The target, a DnaA helix-turn-helix protein sequence from Hyphomicrobiales: MNRLNEDELYELSFRVCIAVVKESFNHIPVERIISPNHGEFDAYLARQIVLHLLVHEFGLVRTRIGKLIEVRRTALNASIRTIDNRLDDEDFAAQYRLWASRAKDLYLDKLAEAA

The starting binder, an antibody Fv: VH: DVQLQESGPSLVKPSQTLSLTCSVTGDSVTSGEWSWIRKFPGNRLEYMGFVSYGGNTYYNPSLKSRISITRDTSKNQYYLDLNSVTTEDTATYYCANLGYDYWGQGTLVTVSA VL: DIVLTQSPATLSVTPGNSVSLSCRASQSVLFILHWYQQKSHESPRLLIKYTSESVSGIPSRFSGSGSGTDFTLSINSVETEDFGMYFCQQVITKARTFGGGTKLEIK

In silico complex, binder last:
């Protein structure tokens, strides 16, 4: 039985985090969450949530994330701070925990399928 | 049901501007992302660019100085203008909303003297 | 500047046999890759989205796999209506680059 290599685990993490967050941003296509258009603030928010999940819930390294998608290190760091600030709101924090829980569950399901 | 229909000239002379219209029925051009794609003789596809629901545009760098994509929400249409055409711009032009896999039927535009 | 290289350029097959079409990206596109079919005198049609997701109305004999830079479209038991052009497209960048295509033809 083959285990997923590091690159495959990064791609799986992206897939599950985007899929879960997109449930709350259903009108936004995946590619716009990855690469928002200027001034499309709903897509930027969706991206910020995904980036935060990847870093804080999945432990992905920020420099590796920046090599996989078009995001500058400063923009990624600002995204993390923005979500950290939003987590002070109890309603947002509750929703964030649902995204995180669902993403981790989906990740484990997809790993089991790969085994 | 959503339908896209290209319209415009089938023959354009070199150095002129190629102007095409995409008429959309069954959905609004203010929703989603609306693209132009062309197919060259020899079956090569080229993504030309889009106009998004927020009014943002993207143009393929190979065409950036020559291409403009605009929309008219009152007519539910969007447009392609390609300036300074040459015979290398001869292609079948498609309008499309790739997010929902909506395509026009395509229109052949020939550039010749 | 992402280049998608499809191989082979032409694939001859007897109906009933299975085939695999290759698409290689010059850099990672994660899983953000689509497959299109284009038959003569028709517009392109989406077959597989996001590497392996099925599309409503597409026969189950079409499937996709891969990740990163190497992607495959598989057609189990090719039927006569499957002959035509096949294109991959990366969508991770706004350039939305198409591959050069594979022509599937009857042997």
């Amino acid at each position: 039985m083959n285990r997923l290599n590091e690159d495959e685990l990064y791609e799986l993490s992206f897939r599950v985090c985007i899929a879960v967050v997109k449930e709350s941003f259903n009108h936004i296509p995946v590619e716009r969450i990855i690469s928002p258009n200027h001034g499309e603030f709903d897509a930027y928010l969706a991206r910020q949530i995904v980036l935060h999940l990847l870093v804080h819930e999945f432990g992905l390294v920020r420099t590796r994330i920046g090599k996989l998608i078009e995001v500058r290190r400063t923009a990624l760091n600002a995204s993390i701070r923005t979500i950290d600030n939003r987590l002070d709101d109890e309603d947002f924090a509750a929703q964030y925990r649902l995204w995180a829980s669902r993403a981790k569950d989906l990740y484990l399901d997809k790993l089991a399928e790969a085994a | 049901d959503v339908q896209l229909q290209e319209s415009g000239p089938s023959l354009v002379k070199p150095s002129q501007t190629l102007s095409l219209t995409c008429s959309v029925t069954g959905d609004s051009v203010t929703s989603g992302e609306w693209s132009w794609i062309r197919k060259f003789p020899g079956n090569r596809l080229e993504y030309m660019g889009f106009v998004s629901y927020g009014g943002n545009t993207y143009y393929n760098p190979s065409l950036k100085s020559r291409i403009s994509i605009t929309r008219d929400t009152s007519k539910n249409q969007y447009y392609l203008d390609l300036n300074s055409v040459t015979t290398e711009d001869t292609a079948t032009y498609y309008c499309a909303n790739l997010g929902y896999d909506y395509w026009g039927q395509g229109t052949l535009v020939t550039v010749s003297a | 500047d992402i280049v998608l290289t499809q191989s082979p350029a032409t694939l001859s097959v007897t109906p009933g046999n299975s085939v695999s079409l290759s698409c290689r990206a010059s850099q990672s596109v994660l899983f953000i890759l689509h497959w299109y079919q284009q038959k003569s005198h028709e517009s392109p049609r989406l077959l597989i989205k996001y590497t392996s997701e099925s599309v409503s109305g597409i026969p189950s004999r079409f499937s996709g796999s891969g990740s990163g830079t190497d992607f495959t479209l598989s057609i189990n038991s090719v039927e006569t209506e499957d002959f035509g052009m096949y294109f991959c497209q990366q969508v991770i960048t706004k350039a939305r680059t198409f591959g050069g295509g594979t022509k599937l033809e009857i042997k």

In the starting complex, the light chain met a helical surface of the target, where nonpolar F14, V30, I34 and L68 lay among charged E11, R15 and E31. The heavy chain formed a salt bridge with target R32 and hydrogen-bonded to the loop carrying N37, H38 and E40. Residues are numbered sequentially along each chain. All structures and outcomes here were computed, and none was confirmed by experiment. Each candidate was built from and compared with the baseline, the best design up to that point.

Replacing light-chain V with A at position 91 gave a far better predicted binder. Both side chains rested against target E31, but with alanine, light-chain I32 also reached E31, while heavy-chain F50 and N56 gained packing on target R32 and E40, respectively. The smaller residue probably let the surfaces settle closer together. This candidate became the baseline.

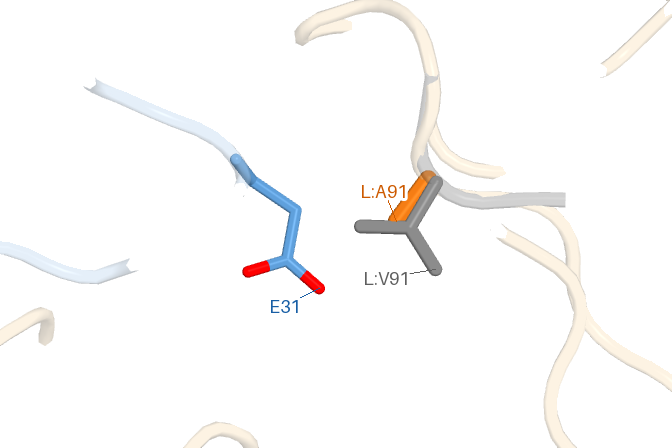
Light-chain V to A at position 91 beside target E31, with the old side chain gray, the new one orange and target residues blue. Throughout, dashed lines are the polar contacts of just the one model drawn; the text goes by what most predictions agree on, which may be fewer bonds.

The next candidate combined heavy-chain E to N at position 33 with light-chain I to L at position 32, and was a far poorer predicted binder. Position 33 traded its salt bridge with target R32 for a hydrogen bond to N37. The leucine kept target E31 and I34 and added V30. The lost charge pair was a plausible cause, though neither replacement was tested alone.

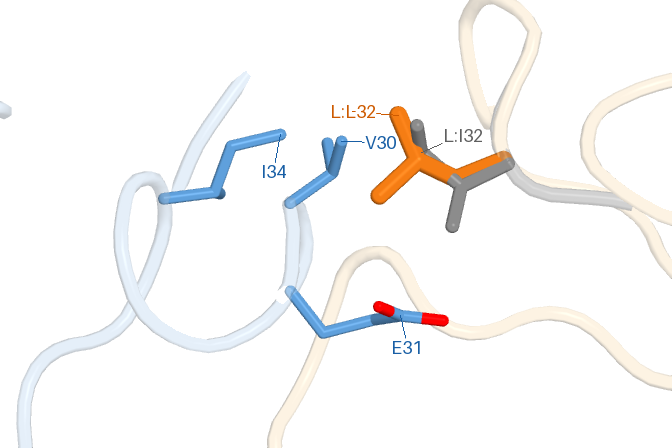
Light-chain I to L at position 32, with target V30, E31 and I34.

Heavy-chain N to D at position 56, together with light-chain L to Q at position 30, also made a far poorer predicted binder. The asparagine had hydrogen-bonded to target E40 and the H38 backbone, and the leucine had lain against target E11, F14 and L68. The new complex could not be modelled reliably, so repulsion from E40 and weakened nonpolar packing remained conjectures.

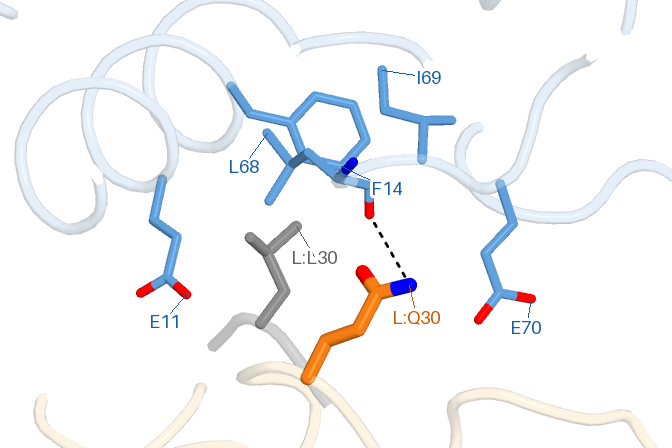
Light-chain L to Q at position 30, with target E11, F14 and L68.

A poorer predicted binder came from heavy-chain N to S at position 56 plus light-chain I to M at position 92. Serine still touched target N37 but lost the hydrogen bonds to H38 and E40, perhaps for lack of reach. Position 92 moved its packing from target I34 to I69. Either change could have contributed.

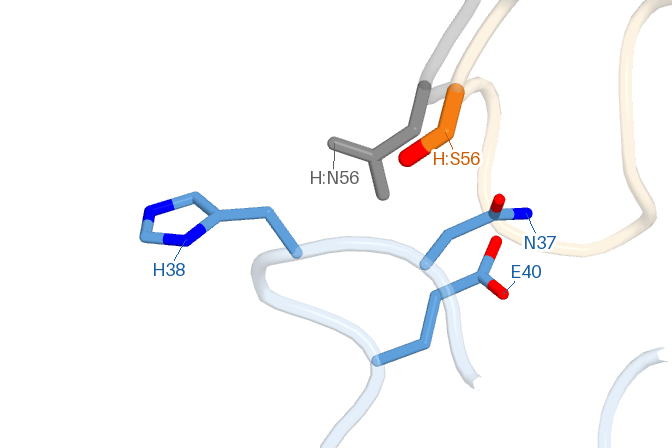
Heavy-chain N to S at position 56, with target N37, H38 and E40.

On its own, light-chain L to R at position 30 yielded a far poorer predicted binder. Arginine hydrogen-bonded to the backbone of target L68 and I69 but abandoned leucine's contacts with E11 and F14. New polar bonds apparently could not make up for uncovering the aromatic F14.

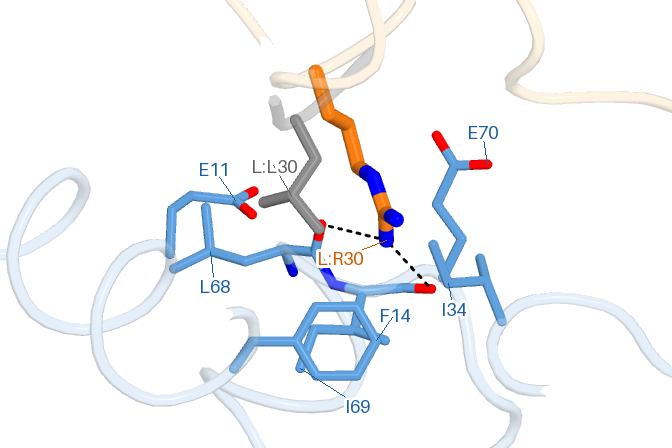
Light-chain L to R at position 30, with target E11, F14, L68 and I69.

With light-chain I to K at position 32, the candidate was again a far poorer predicted binder. Isoleucine had fitted against target E31 and I34, whereas lysine only grazed I34. The binder shifted, and heavy-chain F50 lost target R32 and N37. The site seemed to need nonpolar packing, despite the nearby acid.

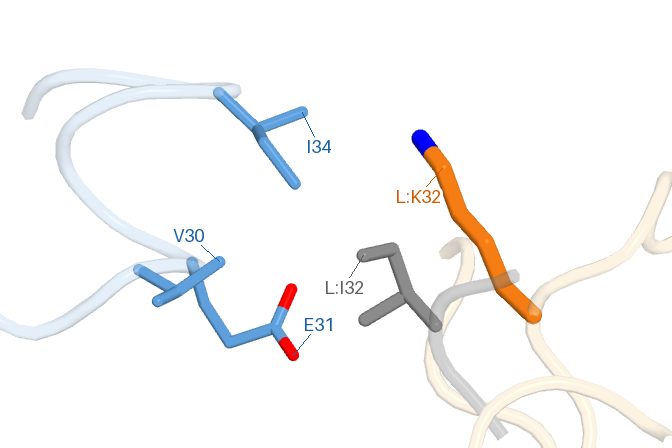
Light-chain I to K at position 32, with target V30, E31 and I34.

Heavy-chain S to I at position 52 produced a far poorer predicted binder. The serine had hydrogen-bonded to target N37 and E40, which an isoleucine side chain cannot do. That loss or the added bulk may have mattered, but the modelled arrangement was too uncertain to tell.

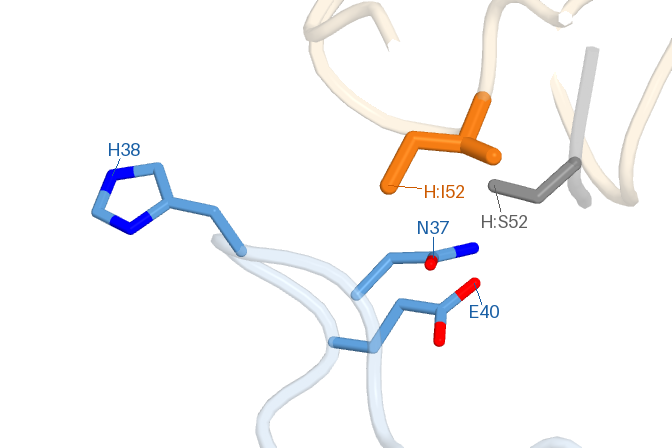
Heavy-chain S to I at position 52, with target N37, H38 and E40.

Nearby, heavy-chain G to R at position 54 gave a poorer predicted binder. Glycine had scarcely reached target E40, while arginine lay against it and formed a salt bridge with D42. However, light-chain I32 lost target E31 and light-chain K94 changed partners, suggesting that the local gain had a cost elsewhere.

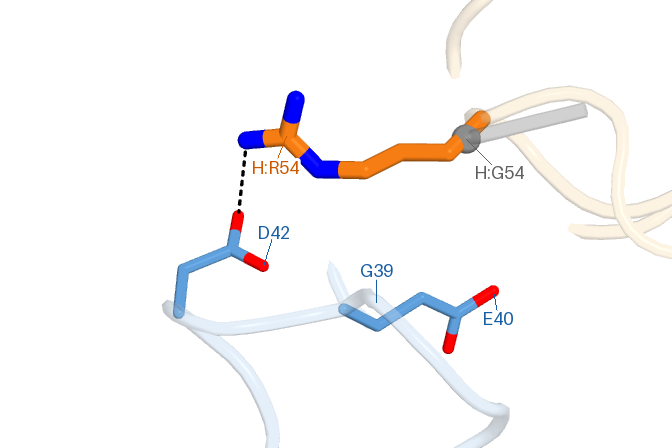
Heavy-chain G to R at position 54, with target G39, E40 and D42.

Pairing heavy-chain G to L at position 54 with light-chain T to R at position 93 made a far better predicted binder. The leucine only brushed target G39 and E40. Where threonine had made little contact, arginine formed a salt bridge with target E70 and hydrogen bonds to the backbone of K67 and L68. Exposed carbonyls near a helix end suit arginine, making it the likelier contributor, although it was not tested separately. Both replacements entered the baseline.

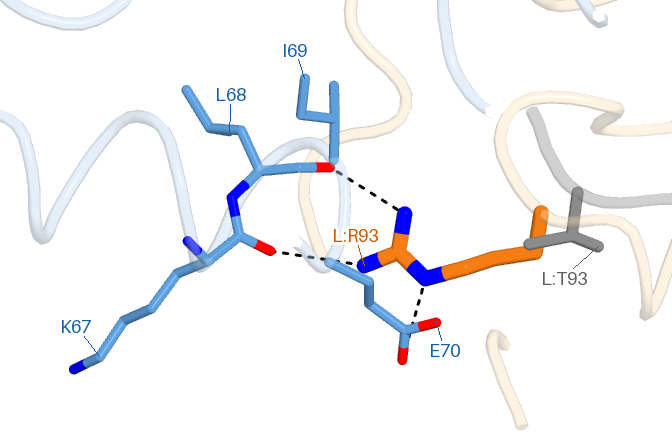
Light-chain T to R at position 93, with target K67, L68, I69 and E70.

A far poorer predicted binder followed from heavy-chain N to E at position 56 and light-chain L to F at position 30. Glutamate stayed against the target loop but lost the hydrogen bond to the H38 backbone. Phenylalanine kept leucine's contacts and added target I69, while light-chain R93 lost its bond to target L68. The missing backbone bonds may have outweighed the gains.

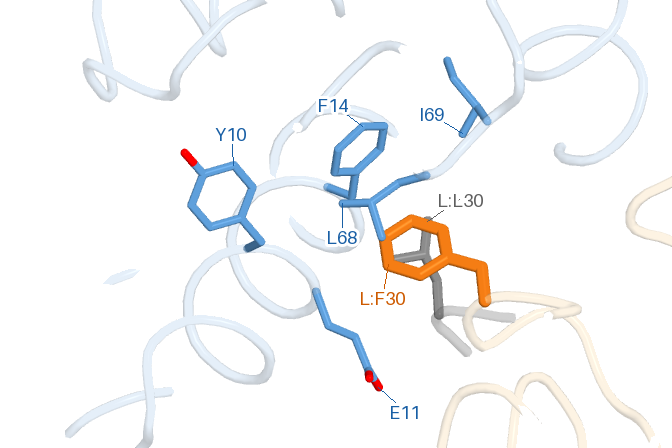
Light-chain L to F at position 30, with target E11, F14, L68 and I69.

Two light-chain replacements, S to T at position 28 and Y to F at position 50, resulted in a far poorer predicted binder. Position 28 remained at the fringe of the interface. Phenylalanine kept target V30 and gained a backbone bond to R15, but lost tyrosine's packing and hydrogen bond with E31. This pointed to the missing hydroxyl without isolating it.

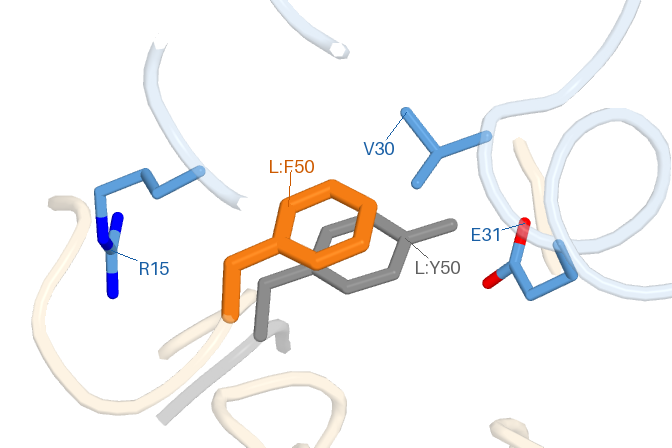
Light-chain Y to F at position 50, with target R15, V30 and E31.

The candidate with light-chain S to R at position 28 was a poorer predicted binder. Serine had hardly touched target L68, and arginine gained salt bridges with D7 and E11. Meanwhile, light-chain F31 lost target I18 and light-chain R93 lost its bond to L68. The peripheral charge pairs may have displaced more useful contacts.

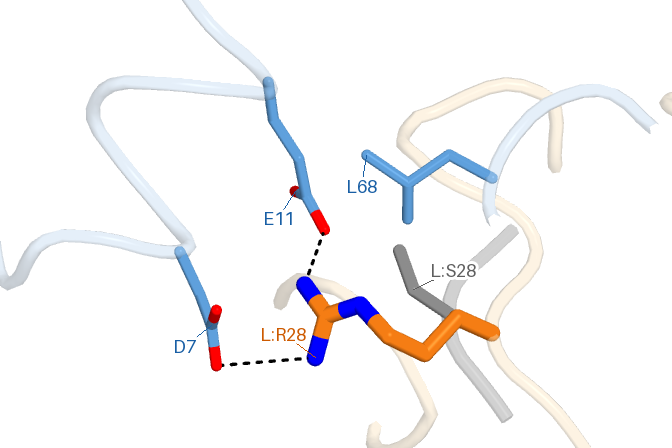
Light-chain S to R at position 28, with target D7, E11 and L68.

Light-chain L to I at position 30, I to F at position 32 and I to L at position 92 together gave a poorer predicted binder. Positions 30 and 92 kept their partners, and phenylalanine added target I18 and V30. Light-chain H34 lost its hydrogen bond to target E31, but the contacts offered no clear explanation overall.

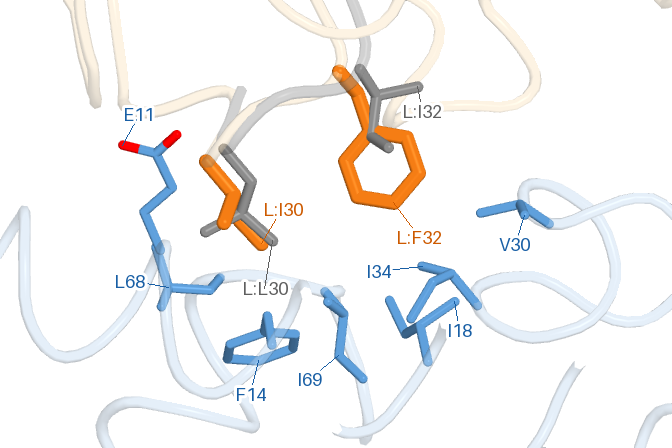
Light-chain L to I at position 30 and I to F at position 32, with target F14, I18, V30, I34 and L68.

Heavy-chain N to Y at position 56 and G to D at position 99, joined by light-chain S to D at position 52, made a better predicted binder. Tyrosine lay against target N37 and H38 without asparagine's backbone hydrogen bond. The aspartates occupied positions that had lacked stable contact. Heavy-chain D99 touched target P29 and formed a salt bridge with R32, despite the like charge of E31 nearby. Light-chain D52 paired with target R15, as did its neighbour E53. Charge matching plausibly helped, though the individual effects were unresolved. All three replacements joined the baseline.

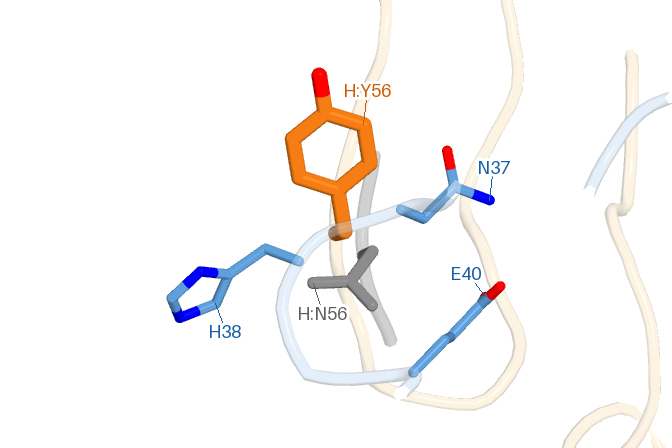
Heavy-chain N to Y at position 56, with target N37, H38 and E40.

Light-chain A to Y at position 91 led to a poorer predicted binder. Contact with target E31 persisted, but light-chain R93 lost its salt bridge with target E70. As with the original valine, extra bulk here appeared to hinder neighbouring contacts.

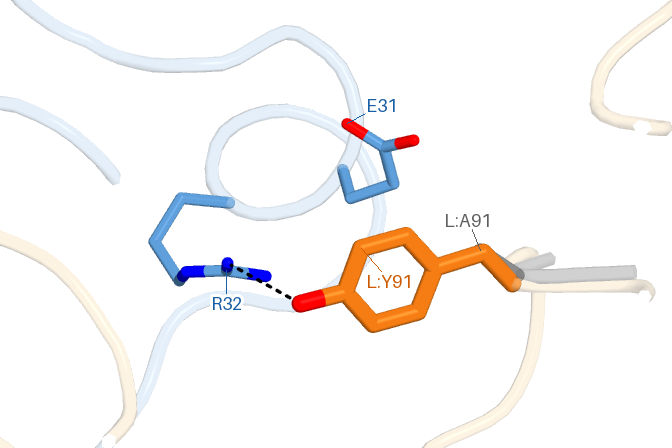
Light-chain A to Y at position 91, with target E31 and R32.

Combining heavy-chain Y to T at position 53 with light-chain E to D at position 53 and I to Y at position 92 gave a poorer predicted binder. Threonine lost most of the ring's contact with target E40, and heavy-chain L54 lost its packing there too. Aspartate preserved the salt bridge with target R15, while the new tyrosine engaged I34 and the I69 backbone, which isoleucine had only skirted. Reduced cover of E40 was one possible cause.

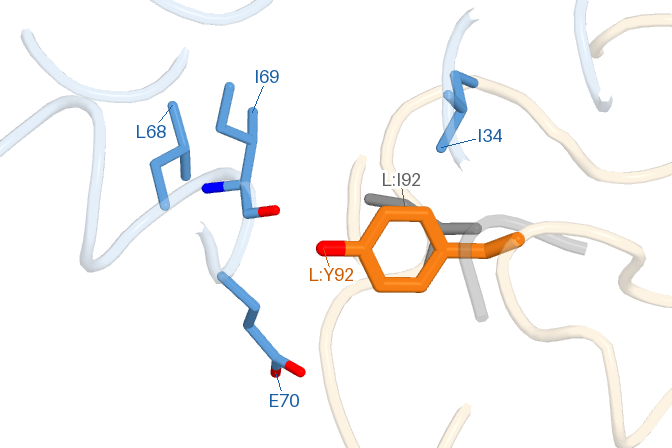
Light-chain I to Y at position 92, with target I34, L68, I69 and E70.

The best design carried heavy-chain L54, Y56 and D99 with light-chain D52, A91 and R93, and was a far better predicted binder than the start.

Its sequence: VH: DVQLQESGPSLVKPSQTLSLTCSVTGDSVTSGEWSWIRKFPGNRLEYMGFVSYLGYTYYNPSLKSRISITRDTSKNQYYLDLNSVTTEDTATYYCANLDYDYWGQGTLVTVSA VL: DIVLTQSPATLSVTPGNSVSLSCRASQSVLFILHWYQQKSHESPRLLIKYTDESVSGIPSRFSGSGSGTDFTLSINSVETEDFGMYFCQQAIRKARTFGGGTKLEIK

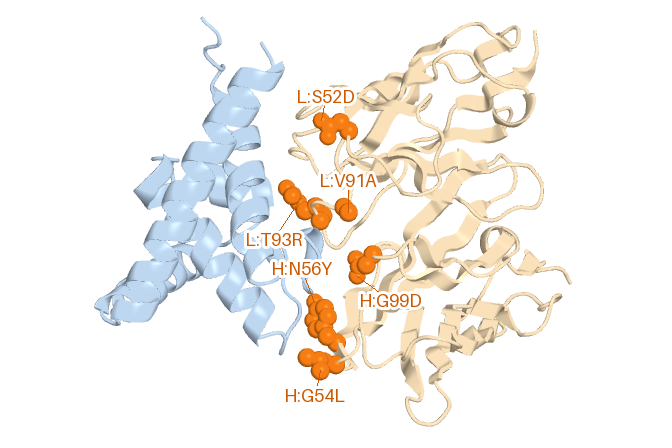
The final complex, with the target pale blue, the binder pale orange and side chains that differ from the start as orange spheres.

Against this target's helical surface, the predictions favored medium-sized nonpolar side chains, light-chain L30 and I32, over target F14, L68 and I34. Around target E31, they favored a small residue at light-chain position 91 and hydrogen bonds from light-chain Y50 and H34. The preferred designs also matched charges, with light-chain R93 at target E70, light-chain D52 and E53 at target R15, and heavy-chain E33 and D99 at target R32. Along the target loop from N37 to E40, they combined small, polar heavy-chain S52 with packing from heavy-chain F50, Y53, L54 and Y56. Several of these preferences rested on grouped replacements and were therefore less certain.

The predictions disfavored positive charge at light-chain positions 30 and 32, bulk at light-chain position 91, and isoleucine at heavy-chain position 52. They also disfavored arginine at light-chain position 28 and heavy-chain position 54, where new salt bridges came with the loss of contacts elsewhere.